A binder for this site on a DUF4279 domain-containing protein from Bradyrhizobium has to satisfy mixed chemistry. The target's strands expose nonpolar side chains next to acidic ones, with arginines nearby, so covering the greasy patches risks burying charges without a partner. The binder is a helical miniprotein of 90 residues.

Target sequence: MVTPPRFLNLDLVLKSNSDLSALVAHLDQRVMVIAHQEFERQFLLVLELASEAPAQDAQWCTHQFLAIIDEFPDAMRALWQECTSRTFCYGFAGGCDDPALDATIPADMLLQIGRVGADIGITVYPHRPD

Starting binder: MEKFEETLRKIIKRLGDFAKKADNRFALRVYYRAEDLLDMVLEAGKLTEEARLLKDDIVNNIKNYIAPKMPEEDRKEILKDLEELEEAAN

All structures and binding effects here are computed, not measured. At the start, binder helix 2 lies across target Leu8, Asp11, Glu48, Tyr125 and Arg128, while helix 3 follows the target strand from Met32 to Gln37. Each variant makes substitutions in the template, meaning the best binder so far, and is compared with it.

In the computational model, does D23Y tighten or loosen the complex?

Result: It loosens the modelled complex. Asp23, in a binder loop, forms a salt bridge with target Arg6, whereas tyrosine only grazes that residue. Losing the charge pair probably accounts for the setback, although contacts also shift elsewhere.

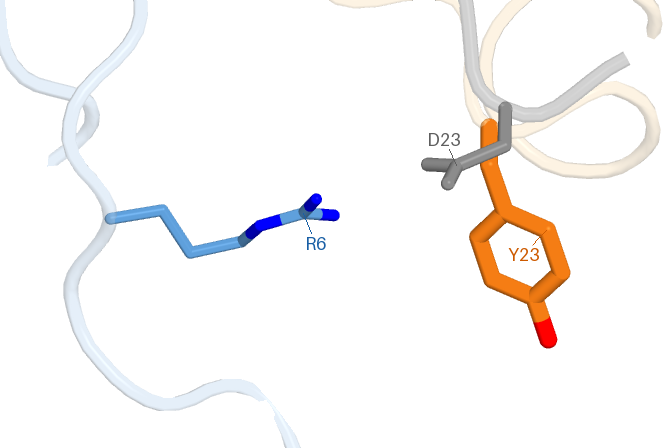
D23Y beside target Arg6, with the old side chain gray, the new one orange and the target blue. In every panel, a dashed line is a polar contact in that particular model; some don't hold up in repeat predictions, and the text doesn't count them.

Would K20A, L28K and L53V together make the binder better?

Result: Probably not; it looks worse. Binder Ala20 loses the helix 1 contact with target Met1, and Lys28 keeps target Leu8 but gives up Arg6. Binder Val53 still meets target Gln37. A charge beside nonpolar Leu8 may be unwelcome, but the substitutions cannot be separated.

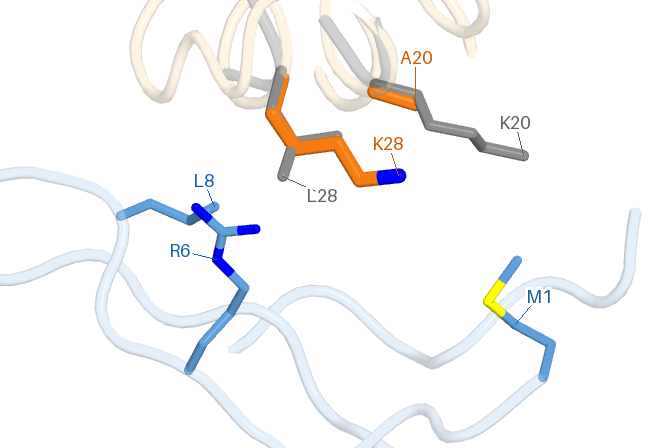
L28K and K20A with target Met1, Arg6 and Leu8.

What's the likely effect of E35Y?

Result: Likely a gain in binding, and this variant becomes the template. Both side chains rest against target Arg128 from helix 2, and binder Tyr32 now reaches that arginine too. With binder Asp36 and Asp39 already pairing with its charge, a broad packing surface may serve better than another acid.

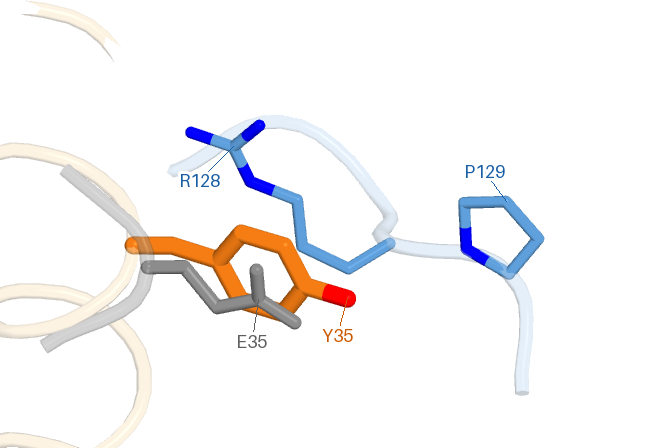
E35Y with target Arg128 and Pro129.

Is the variant with R29K, K46E and N64D an improvement over the template?

Result: Yes, a predicted improvement, and all three substitutions are carried forward. On helix 2, Lys29 keeps the arginine's salt bridges to target Asp11 and Glu48 and adds contact with Asn9. Binder positions 46 and 64 make no lasting target contact before or after. Lysine is the plausible contributor, though this variant does not isolate it.

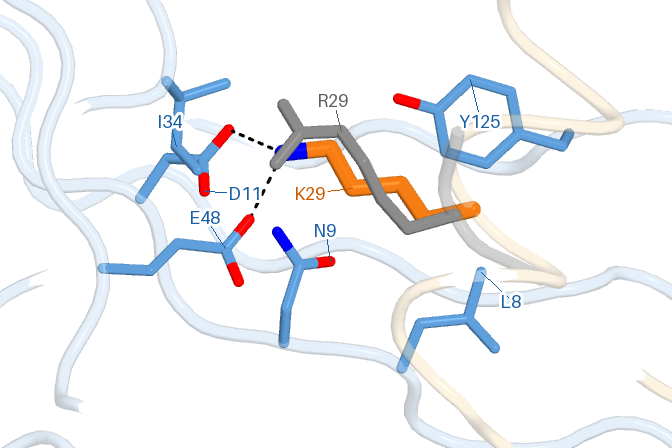
R29K with target Asn9, Asp11 and Glu48.

What would you expect if K20H were applied to the binder?

Result: Expect roughly unchanged binding, so the template keeps Lys20. The lysine only brushes target Asp130, and histidine leans on target Met1 instead. Neither contact from helix 1 seems to contribute much.

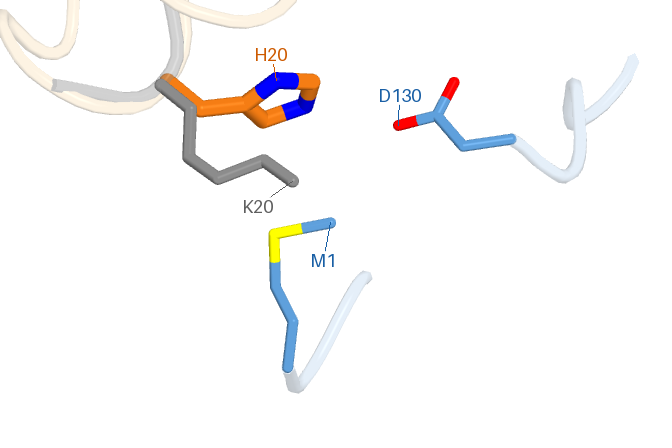
K20H with target Met1 and Asp130.

Does the K29R variant show enhanced affinity over the template?

Result: No, predicted affinity is diminished. This reversal leaves binder Glu46 and Asp64 in place, so it isolates a preference for lysine at position 29. Arginine still touches target Asn9 and pairs with Asp11 and Glu48, so these contacts do not explain the difference.

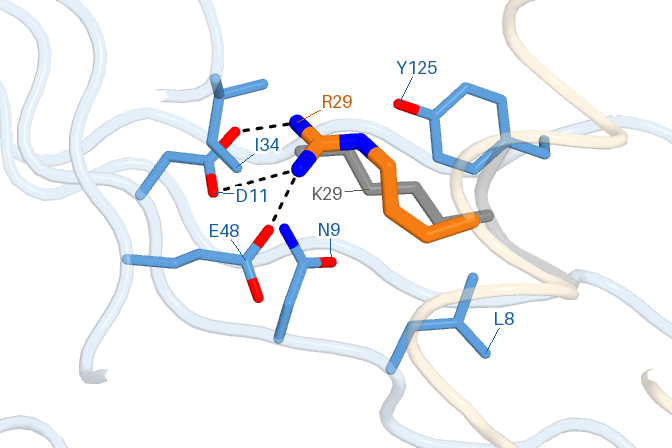
K29R with target Asn9, Asp11 and Glu48.

In the model, do K29L, Y32A and Y65F tighten or loosen the complex?

Result: They loosen the modelled complex greatly. Binder Leu29 cannot pair with target Asp11 and Glu48. Binder Ala32 retains target Tyr125 but loses Leu8, Ala93 and Arg128. On helix 3, Phe65 lacks tyrosine's hydroxyl and the hydrogen bond to the backbone of target Val33. Any of these losses could matter.

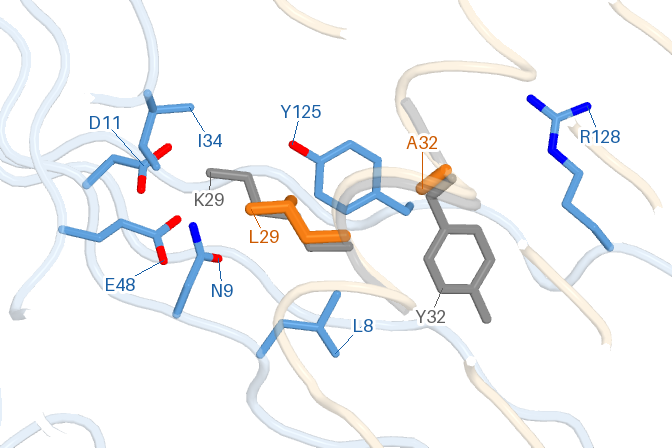
K29L and Y32A with target Leu8, Asp11, Glu48, Tyr125 and Arg128.

Would L28M make the binder better?

Result: Probably not; it looks unchanged, and Leu28 stays. Leucine and methionine both lie against target Leu8, suggesting that either nonpolar chain gives adequate cover from this part of helix 2.

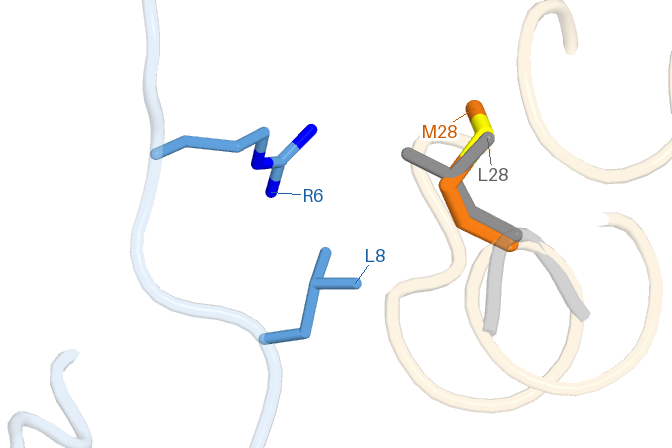
L28M with target Arg6 and Leu8.

What's the likely effect of combining F26L, Y31N and Y35M?

Result: Likely no real change, and the template stands. Binder Leu26 holds target Met32 but loses Ile34 and Glu48. Binder Asn31 leaves target Arg128, while Met35 stays against it. These three helix 2 rings appear replaceable in this combination, although opposing effects could be cancelling.

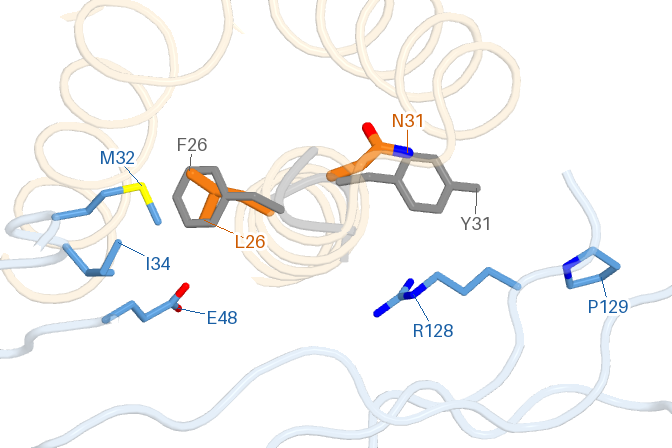
F26L and Y31N with target Met32, Ile34, Glu48 and Arg128.

Does the variant with R25P, D36E and Y65H improve on the template?

Result: No, it is a predicted step backward. Binder Pro25 touches target Leu8 but loses the arginine's hydrogen bonds to the target backbone at Phe7 and Gln56, and proline may also disturb helix 2. Binder Glu36 meets target Tyr125 instead of pairing with Arg128. Binder His65 preserves the tyrosine's contacts, which makes the other two substitutions likelier causes.

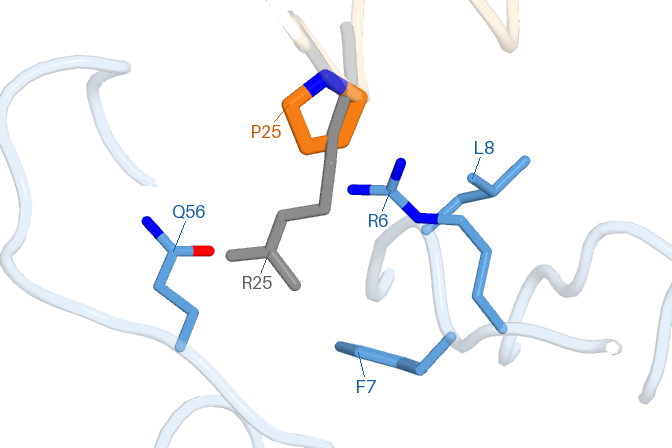
R25P with target Arg6, Phe7, Leu8 and Gln56.

What would you expect from R25E, Y35A and D57I together?

Result: Expect much weaker binding. Binder Glu25 trades its hydrogen bonds to the target backbone for a salt bridge with target Arg6. Binder Ala35 still touches target Arg128 but loses the template's hydrogen bond to the Pro129 backbone, and Ile57 on helix 3 cannot hydrogen bond to target Gln37. The new charge pair apparently cannot offset the combined damage.

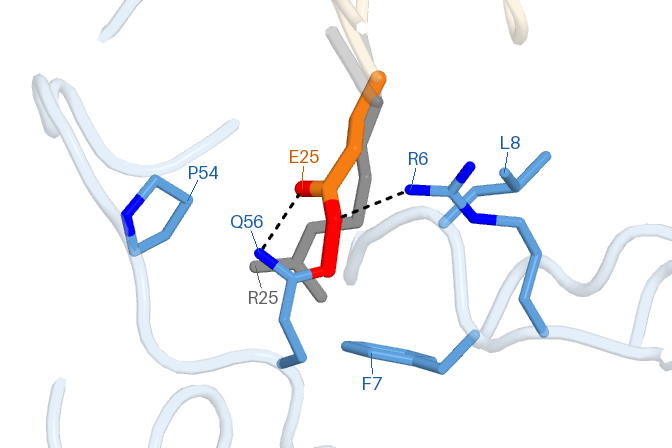
R25E with target Arg6, Phe7 and Gln56.

Does the Y31I variant show enhanced affinity?

Result: No, computed affinity is diminished. Binder Tyr31 rests on target Arg128, and isoleucine finds no stable partner. Yet Asn31 lost the same contact in a variant that held level, so that loss is an incomplete explanation. Isoleucine's branching close to the backbone may suit this helix position poorly.

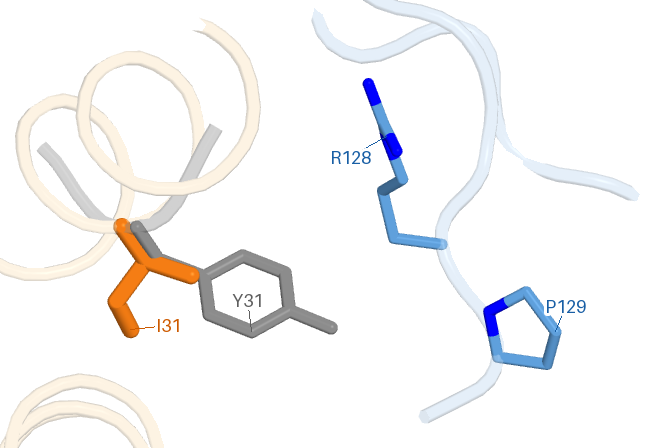
Y31I with target Arg128 and Pro129.

In the model, do K20R, R25H and Y65V tighten or loosen the complex?

Result: The modelled complex is far looser. Binder Arg20 gains a salt bridge to target Asp130, and His25 hydrogen bonds to target Arg6 and Phe7 while losing Gln56. Binder Val65 keeps target Met32 but, like Phe65 earlier, has no bond to the Val33 backbone. That shared loss is suggestive, though not isolated.

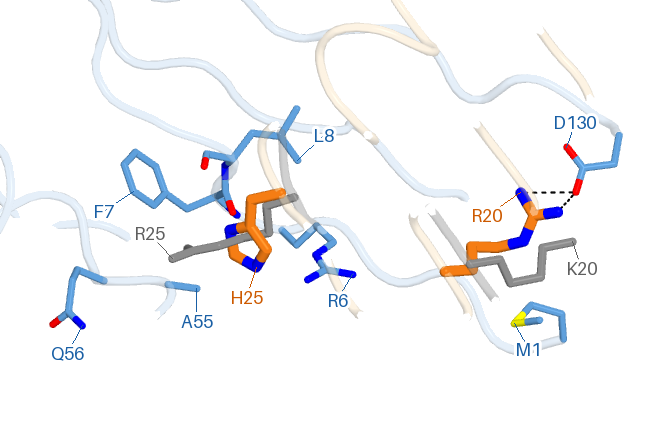
R25H and K20R with target Met1, Arg6, Phe7, Gln56 and Asp130.

Would R25V make the binder better?

Result: Probably not; it looks unchanged, and Arg25 remains in the template. Valine gives up the hydrogen bonds to target Phe7 and Gln56 and settles against Leu8. It also removes a positive charge from beside target Arg6, so reduced repulsion and new packing may balance the lost bonds.

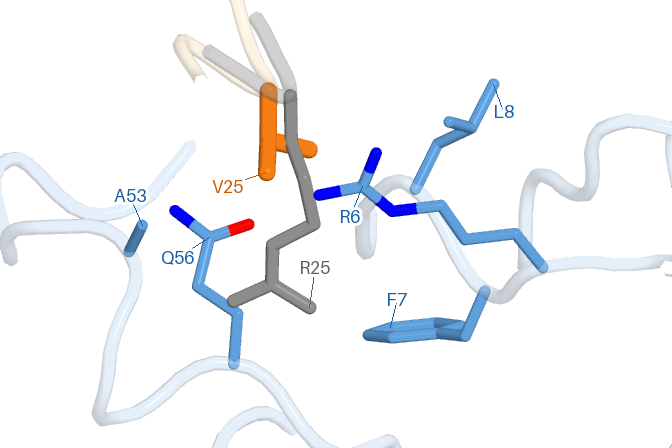
R25V with target Arg6, Phe7, Leu8 and Gln56.

What's the likely effect of Y31Q, Y35R and K69S together?

Result: Likely a loss in binding. Binder Arg35 puts a like charge next to target Arg128, which also loses contact with binder positions 31 and 32. On helix 3, Ser69 drops a hydrogen bond to target Ser51. Repulsion at Arg128 is a reasonable suspect, but its share is unknown.

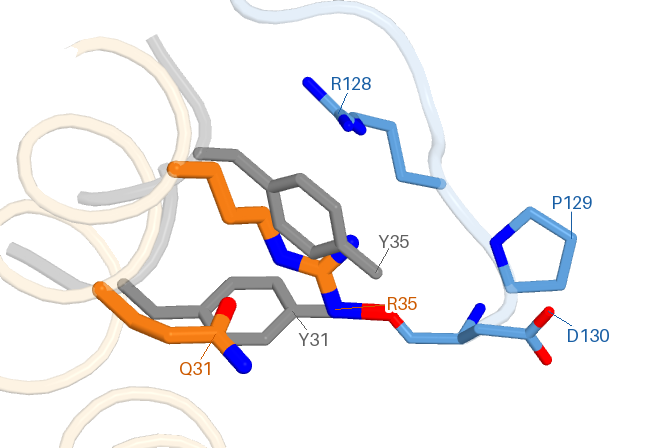
Y35R and Y31Q with target Arg128, Pro129 and Asp130.

Is the variant with D23T, Y32W and Y65F an improvement over the template?

Result: No, it is predicted to be a large step backward. Binder Trp32 keeps the tyrosine's partners and adds a hydrogen bond to the backbone of target Pro126. However, Thr23 loses the salt bridge to target Arg6, and Phe65 loses the bond to target Val33. Both losses echo earlier setbacks, though tryptophan's bulk could also contribute.

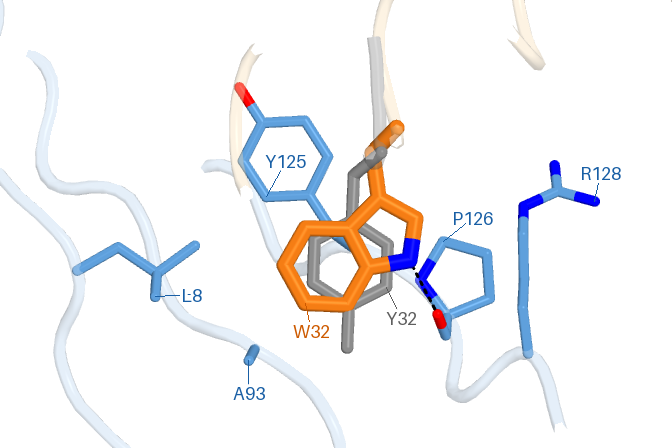
Y32W with target Leu8, Ala93, Tyr125, Pro126 and Arg128.

What would you expect if L28R, K29R and L53T were applied?

Result: Expect far weaker binding. Binder Arg28 stays on target Leu8 and gains a salt bridge to Asp130, while Thr53 still meets target Gln37. Binder Arg29, already unfavorable alone, keeps its salt bridges but loses target Asn9. The contacts do not explain so large a drop, though crowding positive charges on helix 2 might play a part.

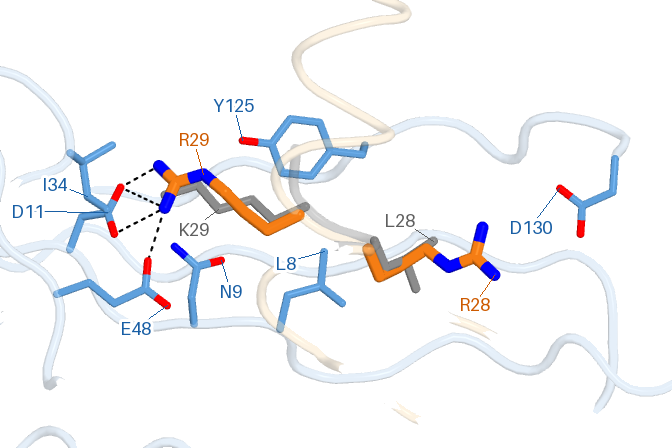
K29R and L28R with target Leu8, Asn9, Asp11, Glu48 and Asp130.

Does the variant with D39E, E49K and D57Y show enhanced affinity?

Result: No, predicted affinity is diminished. Binder Glu39 preserves the salt bridge with target Arg128, but Lys49 scarcely reaches target Phe39. Binder Tyr57 shifts from target Ala35 to Ile34 and loses the hydrogen bond to Gln37. A poorer fit of helix 3 along the strand is a plausible cause.

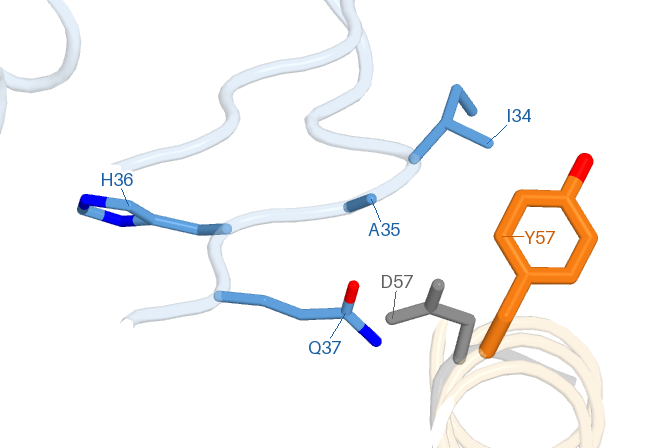
D57Y with target Ile34, Ala35, His36 and Gln37.

The best design in the series carries E35Y, R29K, K46E and N64D. It is predicted to bind far better than the starting binder, and its interface is modelled with confidence.

Final binder: MEKFEETLRKIIKRLGDFAKKADNRFALKVYYRAYDLLDMVLEAGELTEEARLLKDDIVNNIKDYIAPKMPEEDRKEILKDLEELEEAAN

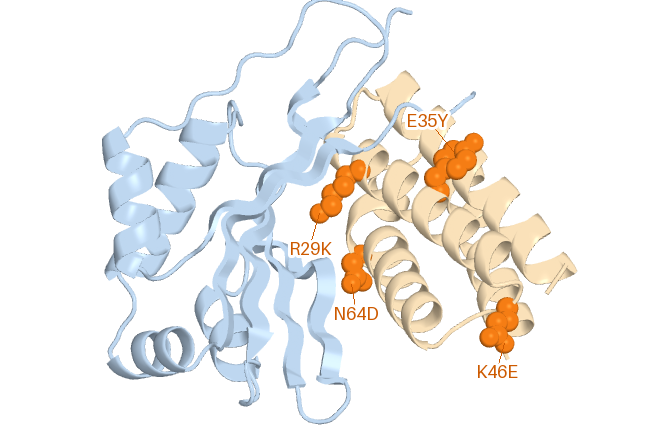
The final complex, with the target pale blue, the binder pale orange and the side chains that differ from the start as orange spheres.

What does this target want from a binder?

On helix 2, the predictions favor lysine over arginine at position 29, facing target Asp11 and Glu48, and tyrosine over glutamate at 35, against target Arg128. Single substitutions also favor keeping binder Tyr31 beside that arginine and the loop residue Asp23 paired with target Arg6. Binder position 28 accepts either leucine or methionine over target Leu8.

Other preferences rest on combined substitutions and are less certain. They favor binder Tyr32 spanning target Leu8, Ala93 and Tyr125, and acids at binder positions 36 and 39 for target Arg128. On helix 3, they favor Asp57 bonding to target Gln37, and a side chain such as Tyr65 that both covers target Met32 and hydrogen bonds to the Val33 backbone. There is some latitude elsewhere, since histidine at binder position 20 and valine at 25 each hold level.

The predictions argue against positive charges at binder positions 28 and 35, isoleucine at 31, and removing the charge at 23 or 29. They also discourage giving up the hydrogen bond at 65, since every variant without it is predicted to bind far more weakly.